# Nanobody design against a Bacteroidota DUF4440 domain-containing protein

The starting design is a 112-residue nanobody (VHH) that sits against a mostly helical, alanine-rich face of a DUF4440 domain-containing protein from Bacteroidota. All structures and binding outcomes here come from computation, not experiment.

Target sequence: MNKKNYFHIATAFIALSLFSVACSSPAPEEAAVPEAMQEPIAATPDMAAIKAEIQALEIAWAAADNAGDVAALLAFYTDDAVSMGGDSPMAVGKAAIQKEIEASMASRPAGTTVKYEVLDVFGNENTVTEVGKTTRMDASGKVISSGKYMAVWEKRDGKYLCVADISNNDSKEN

Starting nanobody: EVQLVESGGGLVQAGGSLRLSCVASGITIDKAILAWYRQPPGNERDWVATIVETDTFYADSVKGRFTVSRDNAKNTLYLQMNSLEPEDTATYYCWDWYRDIWGQGTLVTVSS

Here is the predicted structure of the unmutated complex.
Amino acid sequence: MNKKNYFHIATAFIALSLFSVACSSPAPEEAAVPEAMQEPIAATPDMAAIKAEIQALEIAWAAADNAGDVAALLAFYTDDAVSMGGDSPMAVGKAAIQKEIEASMASRPAGTTVKYEVLDVFGNENTVTEVGKTTRMDASGKVISSGKYMAVWEKRDGKYLCVADISNNDSKEN
Amino acid sequence: EVQLVESGGGLVQAGGSLRLSCVASGITIDKAILAWYRQPPGNERDWVATIVETDTFYADSVKGRFTVSRDNAKNTLYLQMNSLEPEDTATYYCWDWYRDIWGQGTLVTVSS
């Protein structure tokens, strides 16, 4: 555990100050709404910044995919992740996901590359649902197919990791 | 042993510039996902910038003022900070995503 990444622990302490009843305050707080116990109101998430963070990860994911780097690809997933490819059974956990990655690479035509583009993100800084676009190109850079995916990211120990993803091609051919 | 060591922090007046460095040892950074984060006093650590391959990404609060780059030959990540504002006061950290390794940080104080 990295001591510098205790973000999620620090937020718990702030909640205790929000439920105190301020007897010295005139009027609005004591009459309007009891604030006996509320979760701290999180700052509105900066979804543009989150989208940029996820896009950076997708650029790296594509680079790892294009390099055939199985270890780098697995590093994006949590140990308990679920991956749901279009033409295969659900893969649960890194061992099953590794087998699916290796099978996909073995069937890939030589010289093809992939690009992942984040179209939108939803959620908050701790749990992000991503909708994205896949583009596949041949060795000349010509687009040969496209697809889409949804990925769920969780921030675990300060690091976004994919806990689930699903994808399929836009057309039925290869 | 893998280490990241930041340097270049200090006291600067608003409107000034600083360049932070993060020297990596024990790894090569050419294929790393590298980021800068900052922790303002009394606040959580905020994302600042990320570099992947040749692509760079920035938080809106620093876009146009900060530039992340790296020199693979020197195994060093940089953050060029221009037009500094008091709100940029923070401890700045570099981070390697794959290895989940942080530097120890370098303090930047921007006076008004």
């Amino acid at each position: 555990m990295n001591k510098k990444n205790y973000f999620h622990i620090a937020t718990a302490f702030i909640a205790l100050s929000l439920f105190s009843v301020a007897c010295s305050s005139p009027a609005p707080e004591e009459a309007a709404v009891p604030e006996a116990m509320q979760e701290p109101i999180a700052a509105t998430p900066d979804m543009a910044a989150i989208k940029a963070e996820i896009q950076a990860l997708e650029i790296a994911w594509a680079a790892a995919d294009n390099a055939g780097d199985v270890a780098a690809l697995l590093a994006f997933y949590t140990d308990d992740a679920v991956s749901m490819g279009g033409d295969s059974p659900m893969a649960v956990g890194k061992a099953a996901i590794q087998k699916e990655i290796e099978a996909s690479m073995a069937s890939r035509p030589a010289g093809t590359t992939v690009k992942y583009e984040v179209l939108d993100v939803f959620g908050n800084e701790n749990t992000v649902t991503e909708v994205g676009k896949t583009t596949r190109m041949d060795a000349s850079g010509k687009v040969i197919s496209s697809g889409k995916y949804m990925a769920v990211w969780e921030k675990r120990d300060g690091k976004y990791l994919c806990v689930a993803d699903i994808s399929n091609n836009d057309s039925k051919e290869n | 042993e893998v280490q990241l060591v930041e340097s270049g922090g200090g006291l600067v007046q608003a409107g000034g510039s600083l360049r932070l460095s993060c020297v990596a040892s024990g790894i090569t950074i050419d294929k790393a996902i590298l980021a800068w984060y900052r922790q303002p006093p009394g606040n959580e650590r905020d994302w600042v910038a990320t570099i992947v391959e040749t692509d760079t990404f920035y938080a809106d609060s620093v876009k146009g003022r900060f530039t992340v780059s790296r020199d693979n030959a020197k195994n060093t990540l940089y953050l060029q900070m221009n037009s500094l504002e008091p709100e940029d006061t923070a401890t700045y950290y570099c981070w390697d995503w794959y290895r989940d390794i942080w530097g120890q940080g370098t303090l930047v104080t921007v006076s008004s």

Numbering runs sequentially along each chain and follows no antibody scheme. The binder's CDR2, along with Ile33 in CDR1 and framework Trp47, lies along the target's helical stretch from Ala49 to Ala63. Its CDR3 residues Trp95, Trp97 and Tyr98 cover a neighboring patch that includes target Ala72, Ala75, Phe76 and the strand residue Lys159. Edits always refer to the binder, and each mutant is built on and compared with the best design so far.

## 1. Ala59Ile

Binder Ala59, in CDR2, has no consistent contact with the target. The mutant is a better predicted binder, and the edit is kept.

The isoleucine only grazes target Asp46. Elsewhere, binder Tyr37 gains a hydrogen bond to target Glu53, and binder Asp60 no longer sits close to the like-charged Asp46. These indirect changes may matter more than the new contact itself.

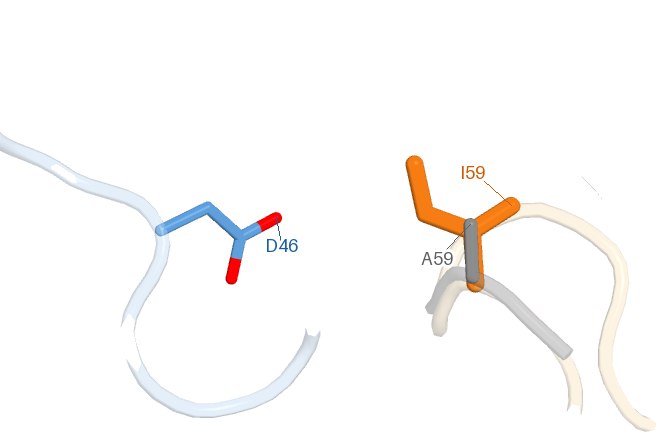
Ala59Ile near target Asp46, with the old side chain in gray, the new one in orange and target residues in blue. The close-ups each come from a single predicted structure, whose polar contacts are dashed; only those that persist from model to model count as bonds in the text.

## 2. Ile33Leu

In CDR1, Ile33 packs against target Ala60 and Phe76. The edit is predicted to strengthen binding and is carried forward.

Leucine keeps Ala60 but gives up Phe76, so the contacts do not explain the gain. Its branch lies farther from the backbone, which may fit this spot more comfortably.

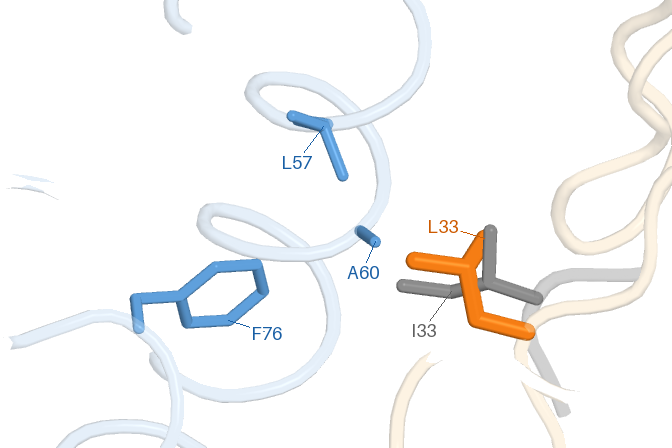
Ile33Leu with target Leu57, Ala60 and Phe76.

## 3. Tyr98His + Asp100Glu

Both positions are in CDR3, where Tyr98 rests on target Ala72, Ala75 and Phe76, and Asp100 brushes target Lys159. This mutant is predicted to bind far more weakly, and neither edit is kept.

Glu100 forms a salt bridge with Lys159, but His98 retains only Ala72. The smaller, more polar ring probably covers the nonpolar patch too poorly for an ion pair to compensate, although the two edits are not tested apart.

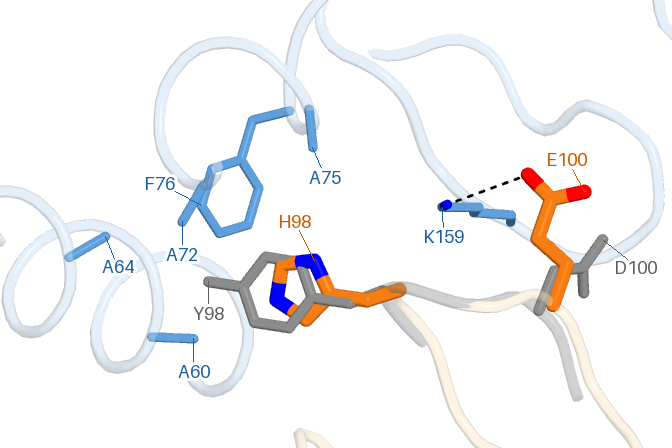
Tyr98His + Asp100Glu with target Ala72, Ala75, Phe76 and Lys159.

## 4. Trp97Glu

Trp97, in CDR3, packs against target Leu57, Ala75, Phe76, Lys159 and Leu161, and its backbone hydrogen-bonds to Lys159. The edit is predicted to be strongly deleterious and is discarded.

The mutant cannot be placed on the target with confidence, so its contacts are unknown. Replacing a large aromatic ring with a carboxylate in mostly hydrophobic surroundings probably removes a central anchor.

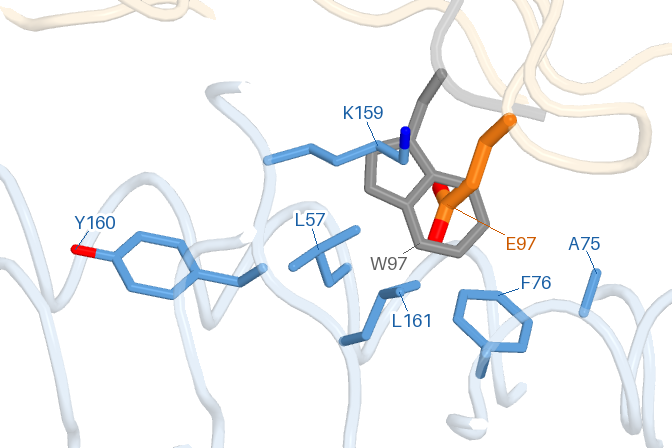
Trp97Glu with target Leu57, Ala75, Phe76, Lys159 and Leu161.

## 5. Thr50Ser

Thr50, in CDR2, lies against target Ala56. The edit is predicted to be neutral, so threonine stays.

Serine, which lacks the methyl group, makes only a faint contact with Ala56. This bit of packing appears to contribute little.

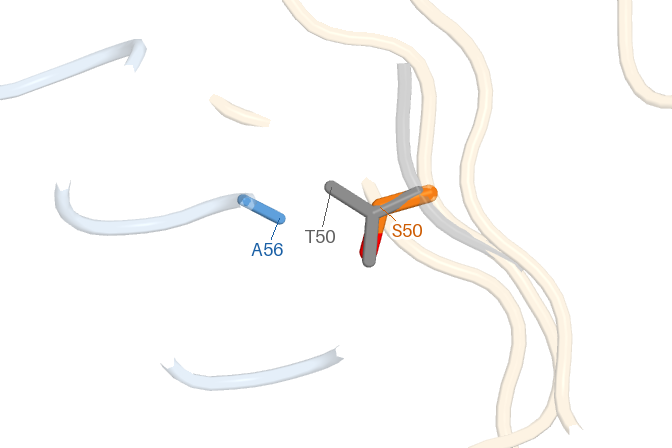
Thr50Ser beside target Ala56.

## 6. Asp55Glu + Tyr98Phe

Asp55 in CDR2 just reaches target Ile59, while Tyr98 in CDR3 covers target Ala72, Ala75 and Phe76. The mutant is expected to be a stronger binder and becomes the best design so far.

Glu55 now packs against target Ile59, as does binder Glu53, and Phe98 keeps the tyrosine's contacts. Glutamate's extra methylene may give useful reach, and losing the hydroxyl may suit the nonpolar patch. Either or both could account for the gain.

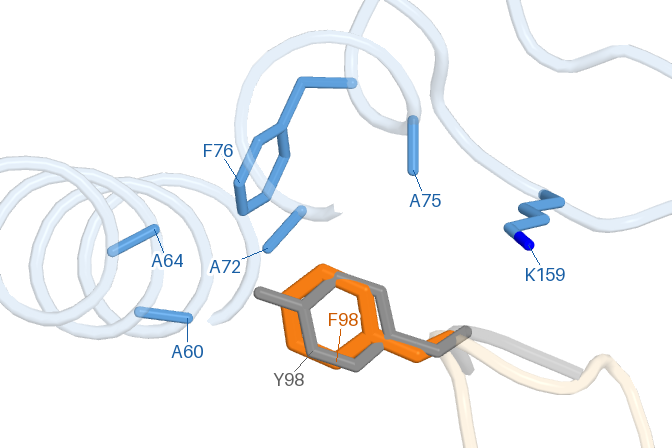
Tyr98Phe with target Ala60, Ala72, Ala75 and Phe76.

## 7. Ala32Gly + Ile59His

Ala32 in CDR1 has no lasting target contact, and binder Ile59 lightly touches target Asp46 and Ala49. Together the edits are predicted to be beneficial, and both are carried forward.

His59 hydrogen-bonds to Asp46, giving that carboxylate a polar partner. Gly32 makes no steady contact either, but its neighbor Leu33 now also packs against target Ala56 and Leu57. Glycine may let the loop settle closer, though its share cannot be separated from the histidine's.

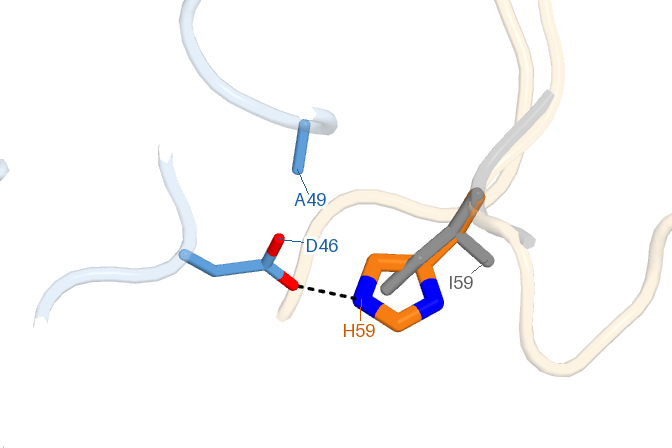
Ile59His with target Asp46 and Ala49.

## 8. Glu53Leu + Glu55Tyr

These CDR2 glutamates both lie against target Ile59, and binder Glu53 also meets target Ala63. The mutant is a much poorer predicted binder and is set aside.

Tyr55 still contacts target Ile59, but Leu53 keeps only Ala63, and binder Leu33 loses target Ala56. The bulkier pair may shift the loops on the helix, although such modest contact changes do not fully explain so large a drop.

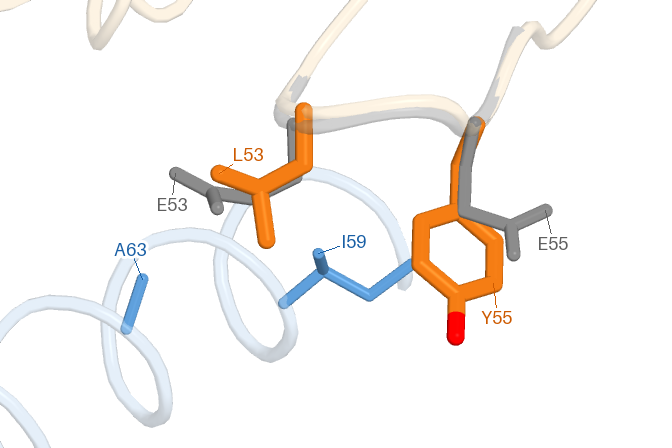
Glu53Leu + Glu55Tyr with target Ile59 and Ala63.

## 9. Phe98Thr

In the best design so far, Phe98 spans target Ala60, Ala72, Ala75 and Phe76. The edit is predicted to weaken binding, and phenylalanine stays.

Thr98 leaves that patch and only skims target Lys159, while binder Leu33 loses target Ala60. Alanines leave room over a helix surface, and threonine is probably too short to fill it.

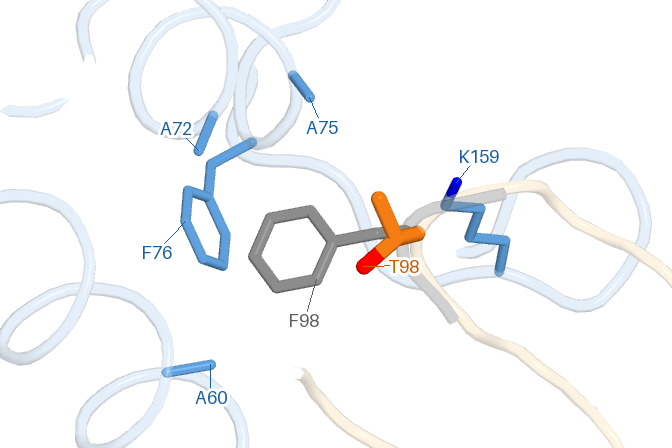
Phe98Thr with target Ala60, Ala72, Ala75, Phe76 and Lys159.

## 10. Val52Ser

Val52, in CDR2, nestles among target Ala56, Ile59 and Ala60. The mutant is expected to be a far weaker binder and is not kept.

Serine is left with a marginal contact to target Ile59. Binder His59 picks up target Ala49, but binder Leu33 loses target Ala56 and Leu57, and binder Glu53 loses target Ile59. A nonpolar side chain here seems to seat both CDR1 and CDR2 on the helix.

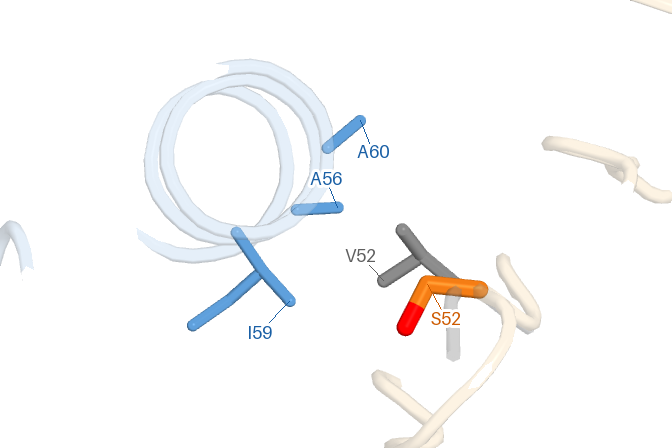
Val52Ser with target Ala56, Ile59 and Ala60.

## 11. Thr50Trp + Val52Pro

Thr50 contacts target Ala56, which Val52 also touches along with target Ile59 and Ala60. Predicted binding is about the same, so the best design so far is unchanged.

Trp50 packs against target Ala56 and Glu53. It and binder Trp47 hydrogen-bond to that glutamate, while binder Tyr37 no longer does. Pro52 keeps target Ala56 and Ile59 but loses Ala60, and binder Glu53 and Phe57 give up some packing. The gains and losses may cancel, with proline preserving nonpolar contact that serine could not.

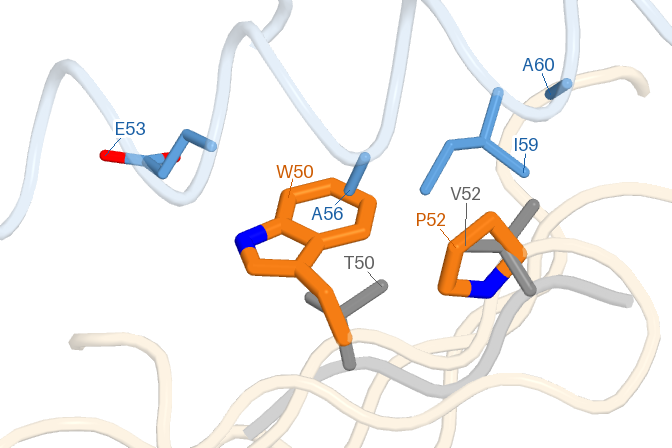
Thr50Trp + Val52Pro with target Glu53, Ala56, Ile59 and Ala60.

## 12. His59Arg

Binder His59 hydrogen-bonds to target Asp46. Arginine leaves predicted binding essentially unchanged, and histidine is retained.

Arg59 forms a salt bridge with the same aspartate. At the edge of the interface, the costs of shedding water and ordering a long side chain may offset the added attraction.

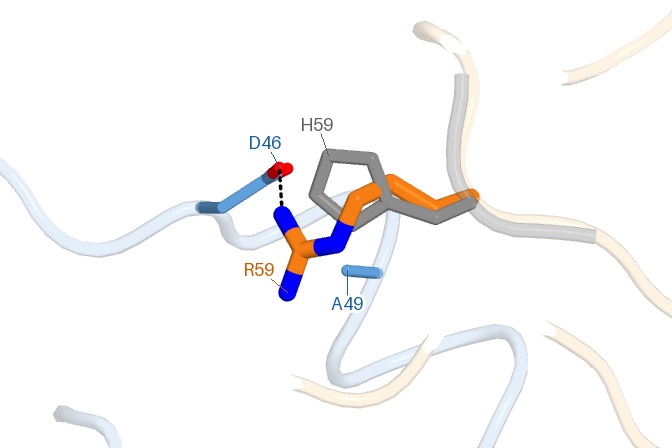
His59Arg with target Asp46 and Ala49.

## 13. Trp97Tyr

Trp97 now contacts target Leu57, Ala75, Phe76 and Lys159, and still has its backbone hydrogen bond to Lys159. The edit is predicted to be neutral and is not adopted.

Tyrosine loses Ala75, keeps the rest and adds a hydrogen bond to the backbone of target Tyr160. A smaller aromatic ring therefore seems adequate, perhaps because the new bond makes up for lost packing.

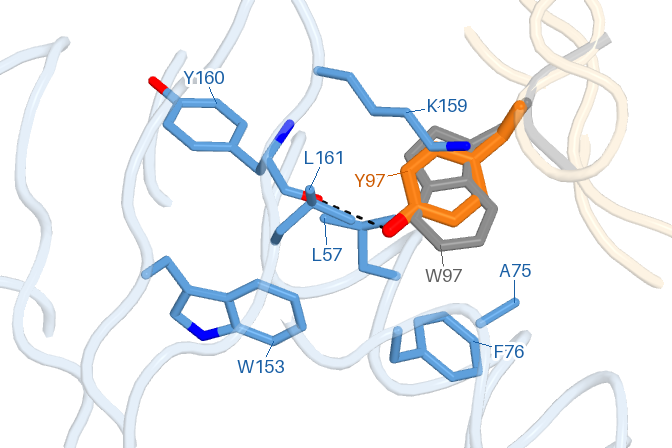
Trp97Tyr with target Leu57, Ala75, Phe76, Lys159 and Tyr160.

## 14. His59Ala + Phe98Tyr

These edits restore the starting residues where His59 bonds to target Asp46 and Phe98 covers target Ala60, Ala72, Ala75 and Phe76. The mutant is predicted to bind more weakly and is dropped.

Binder Ala59 has no steady contact, and binder Asp60 again lies close to the like-charged Asp46. Tyr98 keeps the patch except for Ala60. The result fits the earlier gains involving these positions but does not show which matters more.

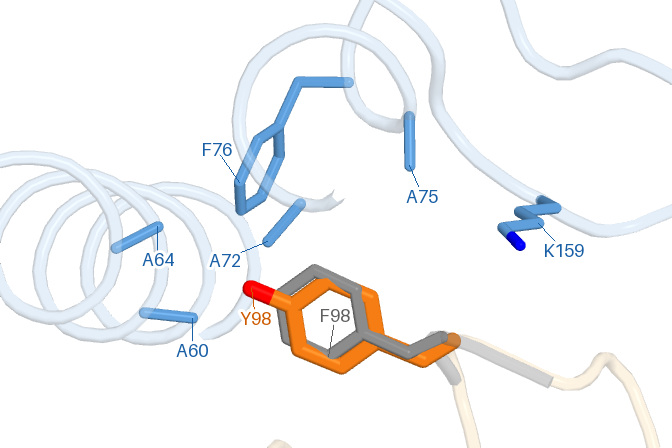
Phe98Tyr with target Ala60, Ala72, Ala75 and Phe76.

## 15. Trp95Arg

Trp95, in CDR3, rests against target Lys159. The mutant is a poorer predicted binder, so tryptophan remains.

Arg95 still packs against Lys159 and hydrogen-bonds to the backbone of target Asp157 and Gly158, while binder Leu33 loses target Ala56. The new bonds apparently do not make up for the lost ring, and a positive charge beside a lysine may carry its own cost.

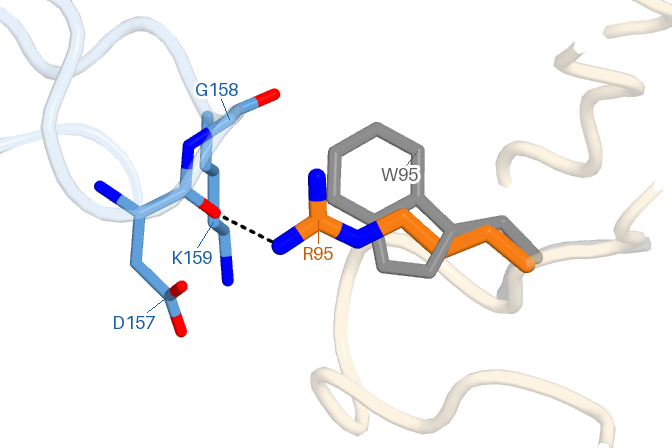
Trp95Arg with target Asp157, Gly158 and Lys159.

## 16. Glu53Tyr + Glu55Gln

Binder Glu53 touches target Ile59 and Ala63, and binder Glu55 touches the same isoleucine. The pair of edits is predicted to be deleterious and is not kept.

Gln55 holds its contact, Tyr53 keeps only Ala63, and binder Leu33 loses target Ala56, echoing mutant 8. Both mutants remove the two negative charges and alter side-chain shape, so the cause cannot be assigned to one position or property.

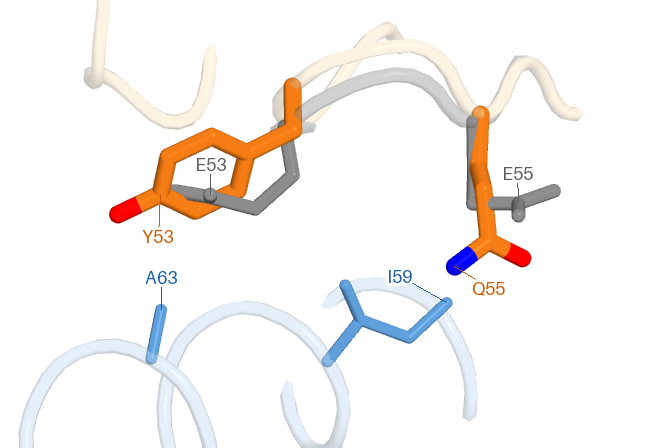
Glu53Tyr + Glu55Gln with target Ile59 and Ala63.

## 17. Trp97Leu + Phe98Trp

Trp97 contacts target Leu57, Ala75, Phe76 and Lys159, and Phe98 contacts target Ala60, Ala72, Ala75 and Phe76. The edits are predicted to weaken binding greatly, and both are discarded.

Leu97 keeps only Leu57 and Phe76, losing the backbone bond to Lys159, while Trp98 shifts to target Ala64 and Ala72. Farther away, binder Glu55 loses its packing, and binder His59 trades its hydrogen bond for contact with target Ala49. Like charges also approach, binder Asp46 to target Glu125 and binder Asp60 to target Asp46. The reshaped CDR3 probably tilts the whole nanobody.

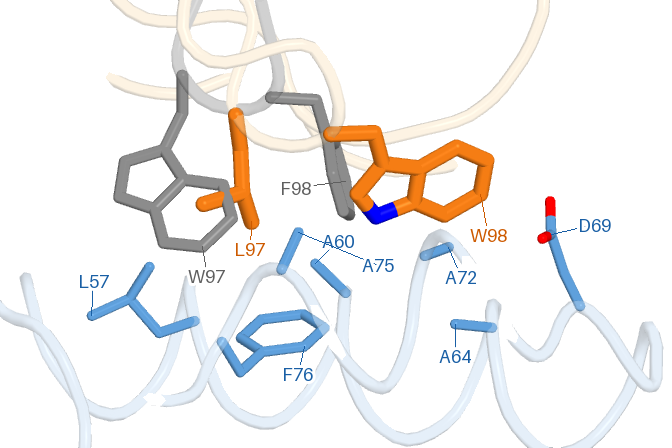
Trp97Leu + Phe98Trp with target Leu57, Ala64, Ala72, Ala75 and Phe76.

## The final design

The best design overall is mutant 7, which differs from the start by Ala32Gly + Ile33Leu + Asp55Glu + Ala59His + Tyr98Phe. It is a far better predicted binder than the starting nanobody, and its interface is modelled with confidence.

Final nanobody: EVQLVESGGGLVQAGGSLRLSCVASGITIDKGLLAWYRQPPGNERDWVATIVETETFYHDSVKGRFTVSRDNAKNTLYLQMNSLEPEDTATYYCWDWFRDIWGQGTLVTVSS

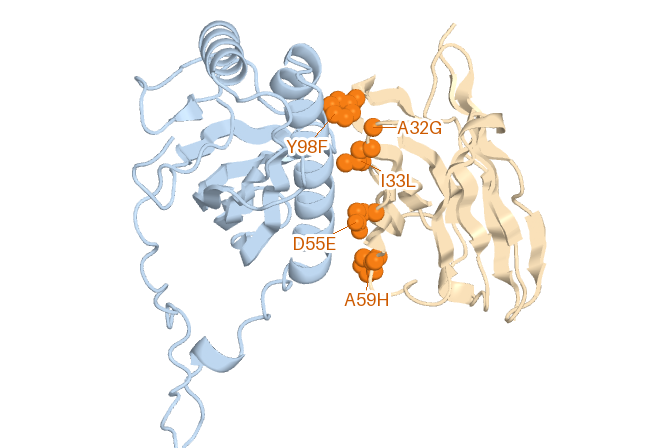
The whole final complex, with the target in pale blue, the binder in pale orange and side chains that differ from the start as orange spheres.

## What this target wants from a binder

The predictions favor close nonpolar packing on two adjoining patches. The first, around target Leu57, Ala72, Ala75, Phe76 and Lys159, is best served by aromatic residues in the binder's CDR3: tryptophan at 95, tryptophan or tyrosine at 97, and phenylalanine at 98. The second, around target Ala56, Ile59 and Ala60, favors a compact nonpolar side chain such as valine at binder position 52, with leucine at 33. Binder Trp47 and Phe57 also line this helix, though neither is varied.

Around the edges, the preferred designs carry glutamates at binder positions 53 and 55, and histidine or arginine at 59 to meet target Asp46. Position 50 appears tolerant, and glycine at 32 is supported only as part of a pair.

The predictions argue against small polar residues at binder positions 52 and 98, an acid at 97, replacing both CDR2 glutamates, and poses that bring binder Asp60 near target Asp46. They also discourage trading an aromatic ring for polar bonds: the mutants that gain a salt bridge at 100 or hydrogen bonds at 95 each give up a large ring, and both are expected to bind more weakly.